Client: The target is a type II toxin-antitoxin system mRNA interferase toxin, RelE/StbE family, from the Parcubacteria group.

Target sequence: MLYRSSRFRRQWKRLSVRIRDEATARLEMLVRSEYDPLLNNHALSGKYAEYRSINVTNDFRIAYRRVPDGFYLIAVGTHSELYK

Starting minibinder: MAKMSPEERAIMDRYAKKIKEAVKAGDDEEEFFLFLMRIFAAFRNGFDERVPRLYEKLIKVLEKSKLPDAAAYKKRVEKMLAEHKAAKAARAAA

Predicted starting complex, target first:
């Protein structure tokens, strides 16, 4: 089950059509195979230690955490936007 | 058809329930998102013959949608359906 934070919904609306299309494809991969190598899925550290990151493009990321029945999508944006 | 586990069935039922809630709330963006994620989840459960039908239903949802970009979303979903059919045909030919 995919859940979205209000932050994720706002950030999603601001994406260009190209990035949103790419992010949609990455969410499809995430649902089908969480650790698909193309996602470059990795745990975050420090204050974000419960979160994971997947790549959308070279610069754009989706941050999420696991929940009992799926994933909770926290944020989408550039690397610098997500980890400030 | 591939048979869903009880856990997978519960997830699909939860999507259906949340889609109904989004429709009742008039939240067309949430309806579209959840419906699309439901299609992705259906595909994960094994290649479900229902996936093309789910895409067709989503296209009809978008035809009635109040979203400003509903026509653009419809075109994207039509492309996804075409790609799904092409991938299925390629596997059948292999």

Consultant: Every structure and binding outcome here is a computed prediction, not a measurement.

Client: The first round is Ile59→Leu in the binder's third helix, where isoleucine has no lasting contact with the target.

Consultant: It is predicted to be harmless but brings no gain, so isoleucine stays. Leucine also makes no lasting contact, which probably explains the tie.

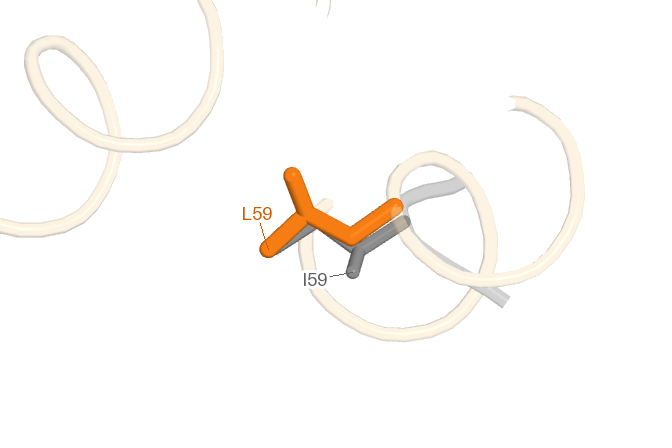
Ile59→Leu, with the old side chain gray and the new one orange; target residues, blue in close-ups, are too distant to appear here. Only one of the repeated predictions is pictured each time, with dashes for its possible hydrogen bonds; the text goes by what most predictions agree on, which may be fewer bonds.

Client: What about Leu34→Phe in the second helix? Leucine only grazes target Met1 and Leu2.

Consultant: That is computed to be highly unfavorable. No reliable binding arrangement emerges, perhaps because the rigid ring needs more room than leucine.

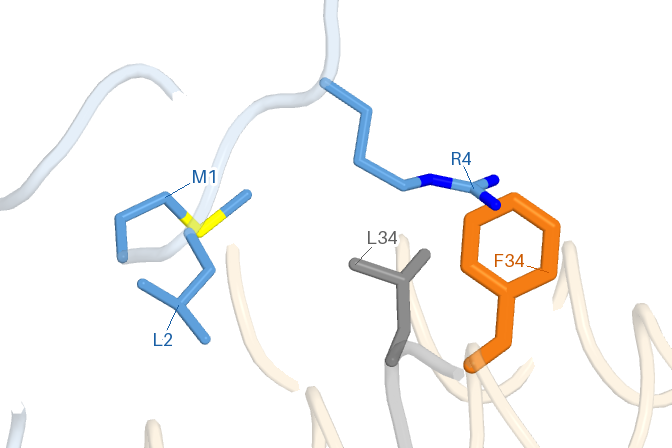
Leu34→Phe beside target Met1, Leu2 and Arg4.

Client: On the same helix, Phe40 rests against target Thr24, Glu28 and Val31. How does Phe40→Tyr fare?

Consultant: It gives a far poorer predicted binder, with no dependable placement. The added hydroxyl may be buried without a hydrogen-bond partner.

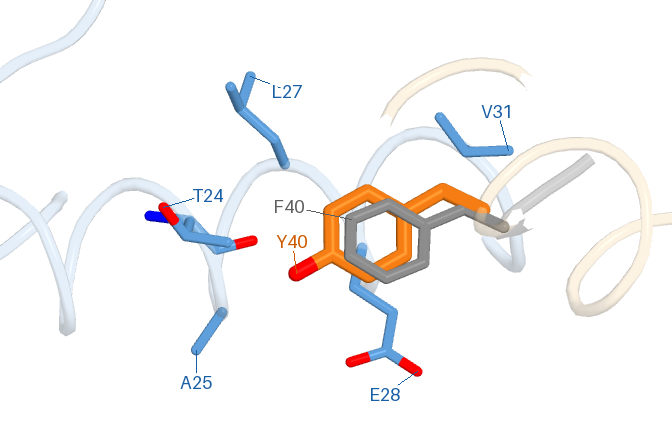
Phe40→Tyr overlaid on the earlier pose, near target Thr24, Glu28 and Val31.

Client: Arg44, a turn further along, touches target Val31 and Arg32 and hydrogen-bonds to the Val31 backbone. What does Arg44→Tyr do?

Consultant: It is predicted to be very harmful, leaving the complex uncertain. A stiff ring probably cannot reach that backbone as flexible arginine does.

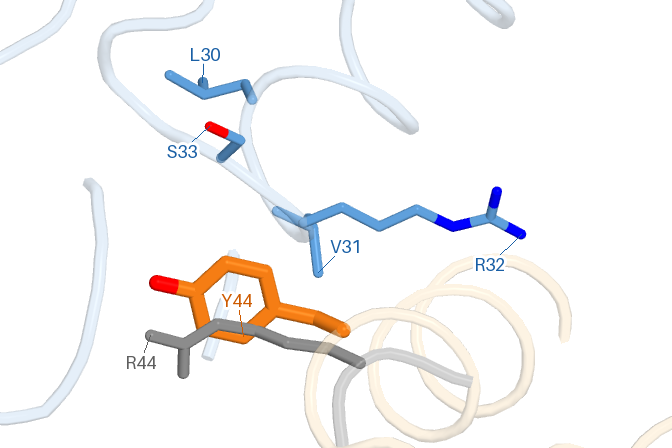
Arg44→Tyr overlaid on the earlier pose, near target Val31 and Arg32.

Client: And Arg44→Glu, at that same backbone contact?

Consultant: Computed to be strongly unfavorable, with no convincing fit. Glutamate reverses the charge and cannot donate a hydrogen bond to a backbone carbonyl; either could matter.

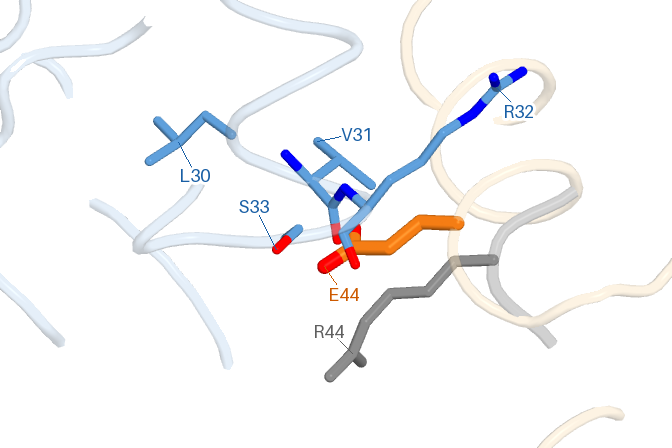
Arg44→Glu overlaid on the earlier pose, near target Val31 and Arg32.

Client: Phe33, in the second helix, lies against target Leu2 and Arg4. What happens with Phe33→Gln?

Consultant: The variant is a much poorer predicted binder and cannot be placed reliably. A polar amide is probably a weak substitute for a ring covering leucine and arginine's hydrocarbon stem.

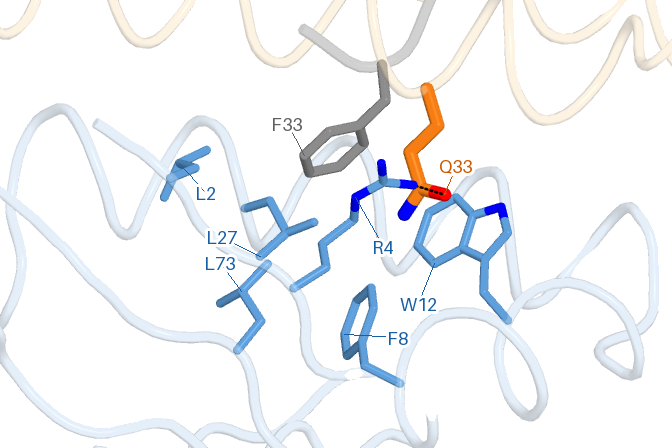
Phe33→Gln among target Leu2, Arg4 and Trp12.

Client: In the first helix, Arg14 touches target Met1 and forms a salt bridge with target Asp69. How about Arg14→Leu?

Consultant: It is predicted to be harmful, and the binding arrangement is uncertain. Leucine cannot form the salt bridge, a likely cost.

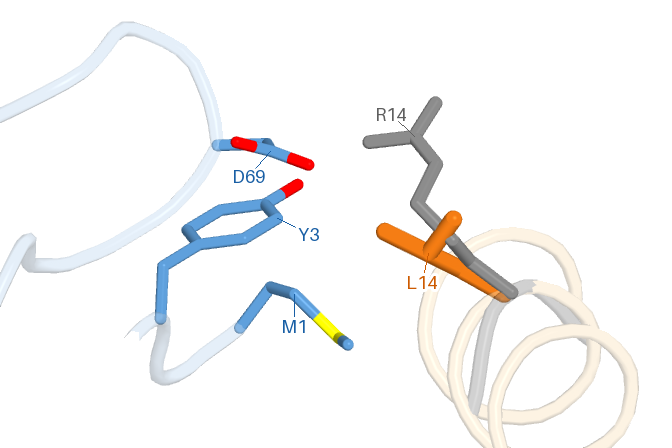
Arg14→Leu overlaid on the earlier pose, near target Met1, Tyr3 and Asp69.

Client: Back at the contact with target Val31 and Arg32, what of Arg44→Asn?

Consultant: That is computed to be very unfavorable, without a trustworthy complex. Asparagine can donate a hydrogen bond, but may fall short in reach or charge.

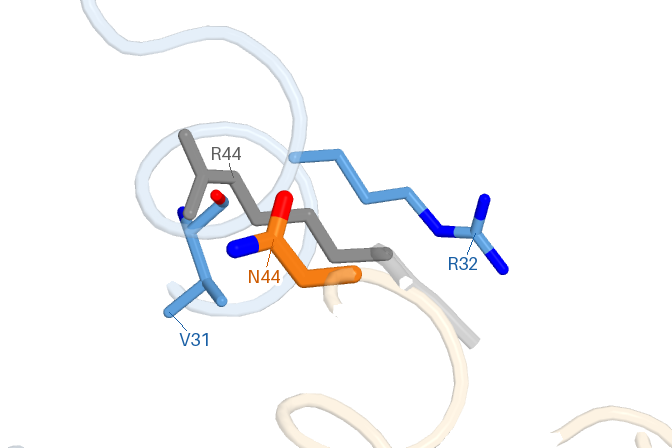
Arg44→Asn beside target Val31 and Arg32.

Client: And Arg14→Phe, replacing the partner of target Met1 and Asp69?

Consultant: A poorer predicted binder. The ring still meets Met1, but the salt bridge goes. Other contacts shift: binder Lys18 leaves target Met1 and Tyr3, and binder Asp27 trades target Arg9 for Lys13. Both replacements suggest that hydrophobic bulk cannot make up for the charge.

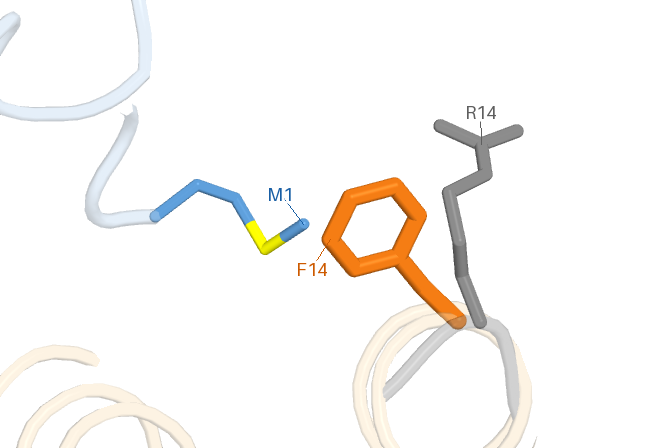
Arg14→Phe near target Met1, with the old binder overlaid on the new pose.

Client: How does Arg44→Gln do against target Val31 and Arg32?

Consultant: It is predicted to be severely harmful, with no credible placement. Glutamine is a longer donor than asparagine, yet may still be too short, or miss the positive charge.

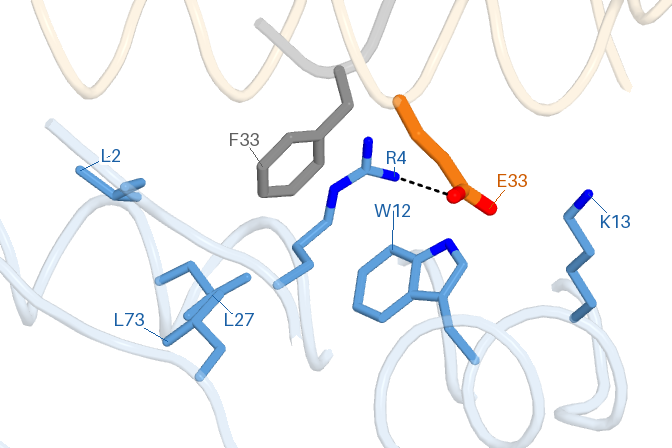
Phe33→Glu among target Leu2, Arg4 and Trp12.

Client: And Arg44→Lys?

Consultant: Before that, two neighboring rounds need separating. Just ahead of the glutamine round comes Phe33→Glu, replacing the ring against target Leu2 and Arg4. It yields a far poorer predicted binder with no settled fit, probably because a charge is costly to bury beside leucine. Neither it nor Arg44→Gln is kept, so the start remains the best design so far.

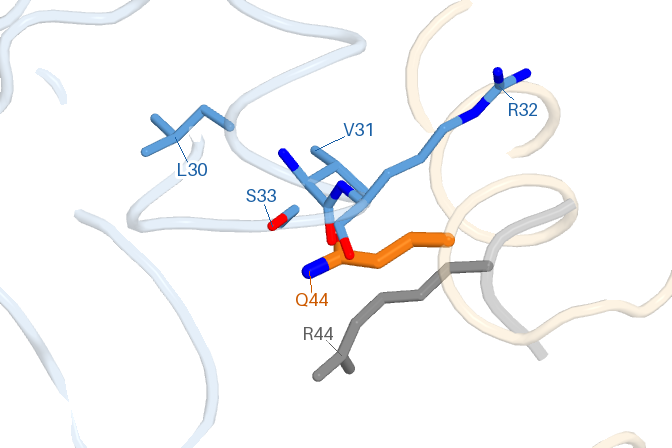
Arg44→Gln overlaid on the earlier pose, near target Val31 and Arg32.

Client: Then what does Arg44→Lys do at the Val31 and Arg32 contact?

Consultant: It is predicted to be helpful and becomes the best design so far. Lysine keeps the backbone hydrogen bond and touches both target residues, while binder Arg14 shifts its packing from target Met1 to Asp69. A long, positive side chain seems necessary here, though the contacts don't explain lysine's advantage over arginine.

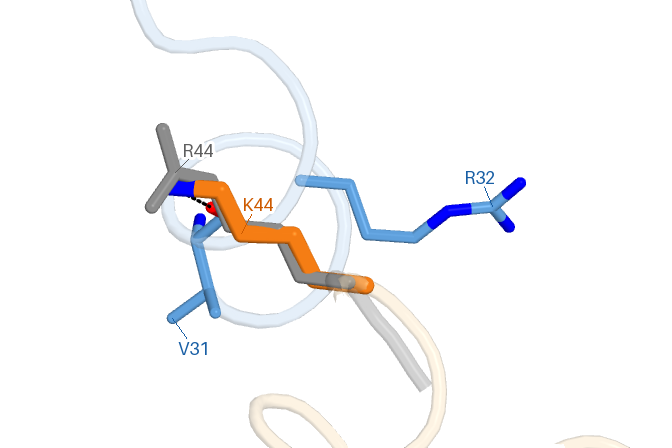
Arg44→Lys beside target Val31 and Arg32.

Client: With lysine in place, the next round is Phe43→Lys. That second-helix ring leans on target Arg32.

Consultant: This makes a better predicted binder and is carried forward. Lys43 exchanges the Arg32 contact for a salt bridge with target Glu28, suggesting that charge pairing is worth more here than aromatic packing.

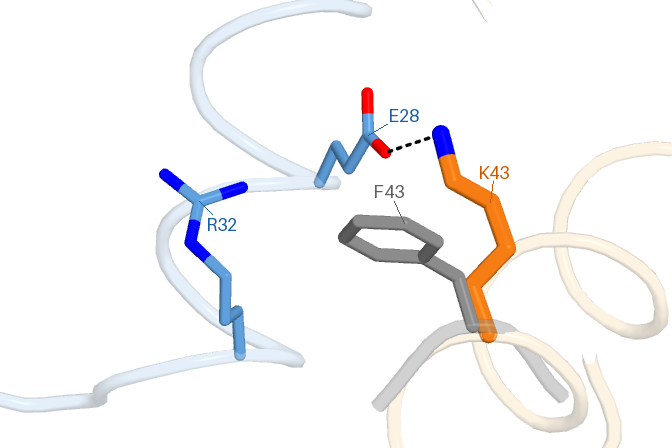
Phe43→Lys beside target Glu28 and Arg32.

Client: Glu30, early in the second helix, forms salt bridges with target Arg4 and Arg9. What about Glu30→Trp?

Consultant: It is computed to be highly unfavorable, and no dependable complex forms. A bulky neutral ring gives up the charge pairing and may crowd the arginines.

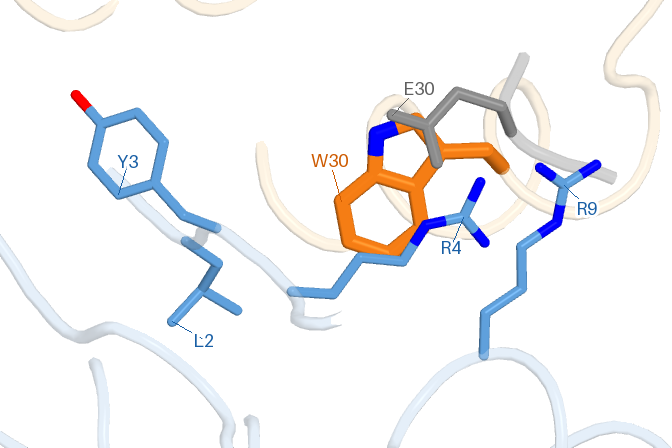
Glu30→Trp near target Arg4 and Arg9.

Client: Phe40 now contacts target Thr24 and Glu28. How does Phe40→Glu fare?

Consultant: The change is predicted to be harmful. Glu40 touches target Val31 and pairs with Arg32, but sits against the like charge of Glu28. Binder Lys43 loses its salt bridge and lies near target Arg32. Repulsion may add to the cost of losing a wholly nonpolar ring.

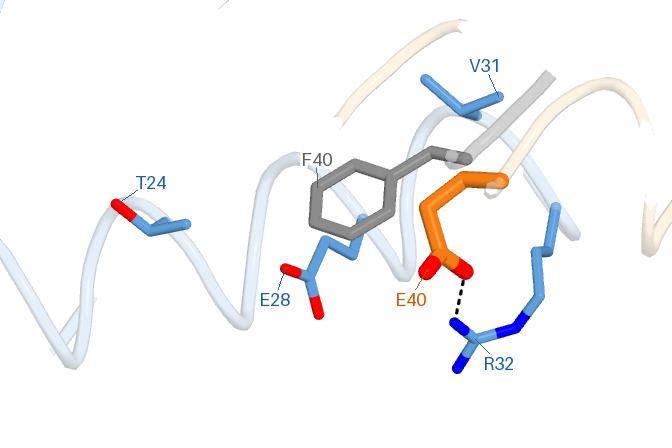
Phe40→Glu among target Thr24, Glu28, Val31 and Arg32.

Client: What about Glu30→Asp, at the bridges to target Arg4 and Arg9?

Consultant: Predicted to be harmless, with no real gain, so glutamate stays. Aspartate keeps the Arg4 bridge and still touches Arg9; retaining the negative charge probably makes the shorter reach tolerable.

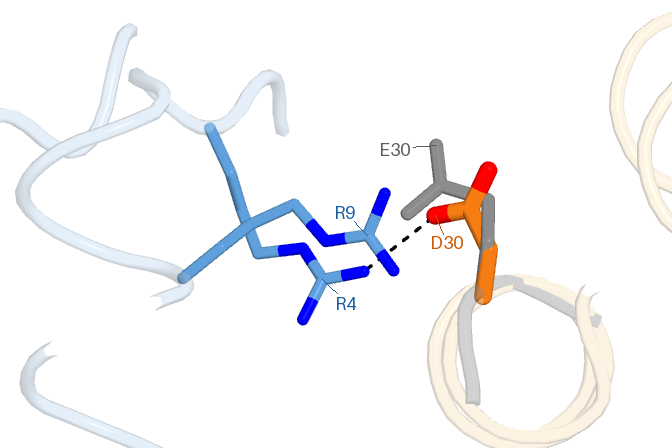
Glu30→Asp beside target Arg4 and Arg9.

Client: And Phe33→Asp, where the ring covers target Leu2 and Arg4?

Consultant: A much poorer predicted binder results. Aspartate hydrogen-bonds to target Trp12, but the ring's packing disappears, as does the bridge from binder Asp27 to target Arg9. All three polar replacements point to a need for hydrophobic bulk.

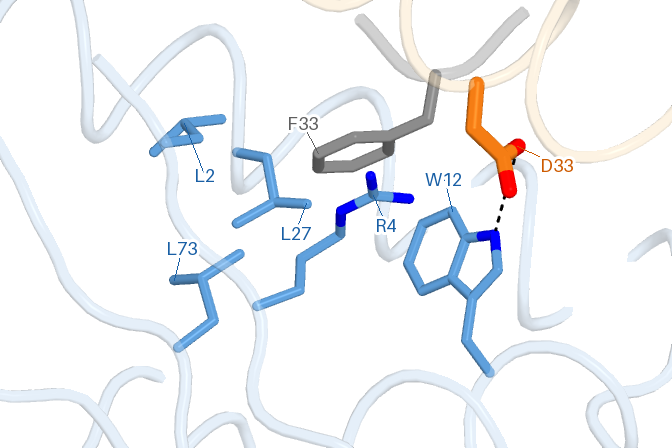
Phe33→Asp among target Leu2, Arg4 and Trp12.

Client: In the fourth helix, Ala72 just brushes target Val17. What does Ala72→His do?

Consultant: It is computed to be favorable and is kept. Histidine lies against target Val17 and Asp21 and hydrogen-bonds to Asp21, while the binder's own Asp69 also meets Val17. The larger side chain appears to fill a gap while supplying a polar partner.

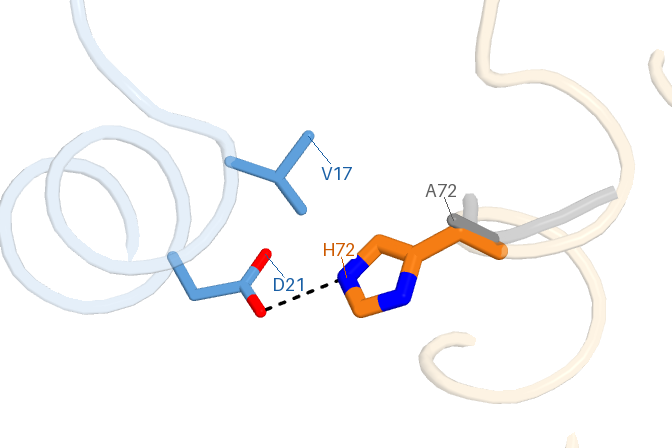
Ala72→His beside target Val17 and Asp21.

Client: Which design is best overall?

Consultant: The one combining Arg44→Lys, Phe43→Lys and Ala72→His. It is a far better predicted binder than the start, with a confidently modelled interface.

Its sequence: MAKMSPEERAIMDRYAKKIKEAVKAGDDEEEFFLFLMRIFAAKKNGFDERVPRLYEKLIKVLEKSKLPDAAHYKKRVEKMLAEHKAAKAARAAA

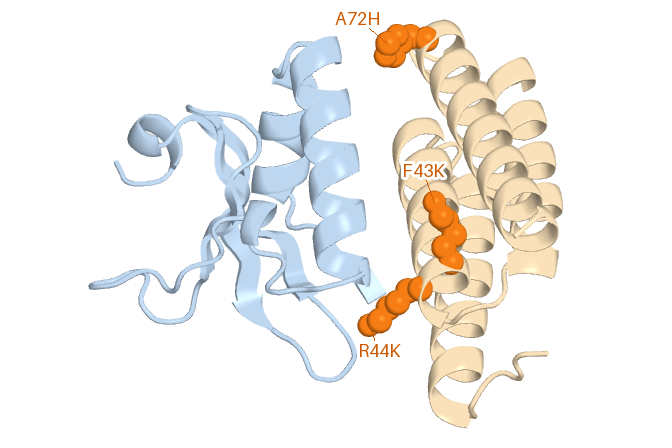
The final complex, target pale blue and binder pale orange, with side chains that differ from the start as orange spheres.

Client: So what does this target want from a binder?

Consultant: The predictions favor a hydrophobic face on the second helix: Phe33 and Met37 over target Leu2, and Phe40 against target Thr24 and Glu28. Charges flank it. Binder Asp27, Glu29 and Glu30 meet the target's Arg4 and Arg9 patch, binder Arg14 pairs with target Asp69, and binder Lys43 with target Glu28. Position 44 does best with lysine beside target Val31, while binder His72 and Arg76 engage target Asp21.

They disfavor polar replacements at binder positions 33 and 40, bulky rings at 30 and 34, and removing the positive charge at 14 or 44.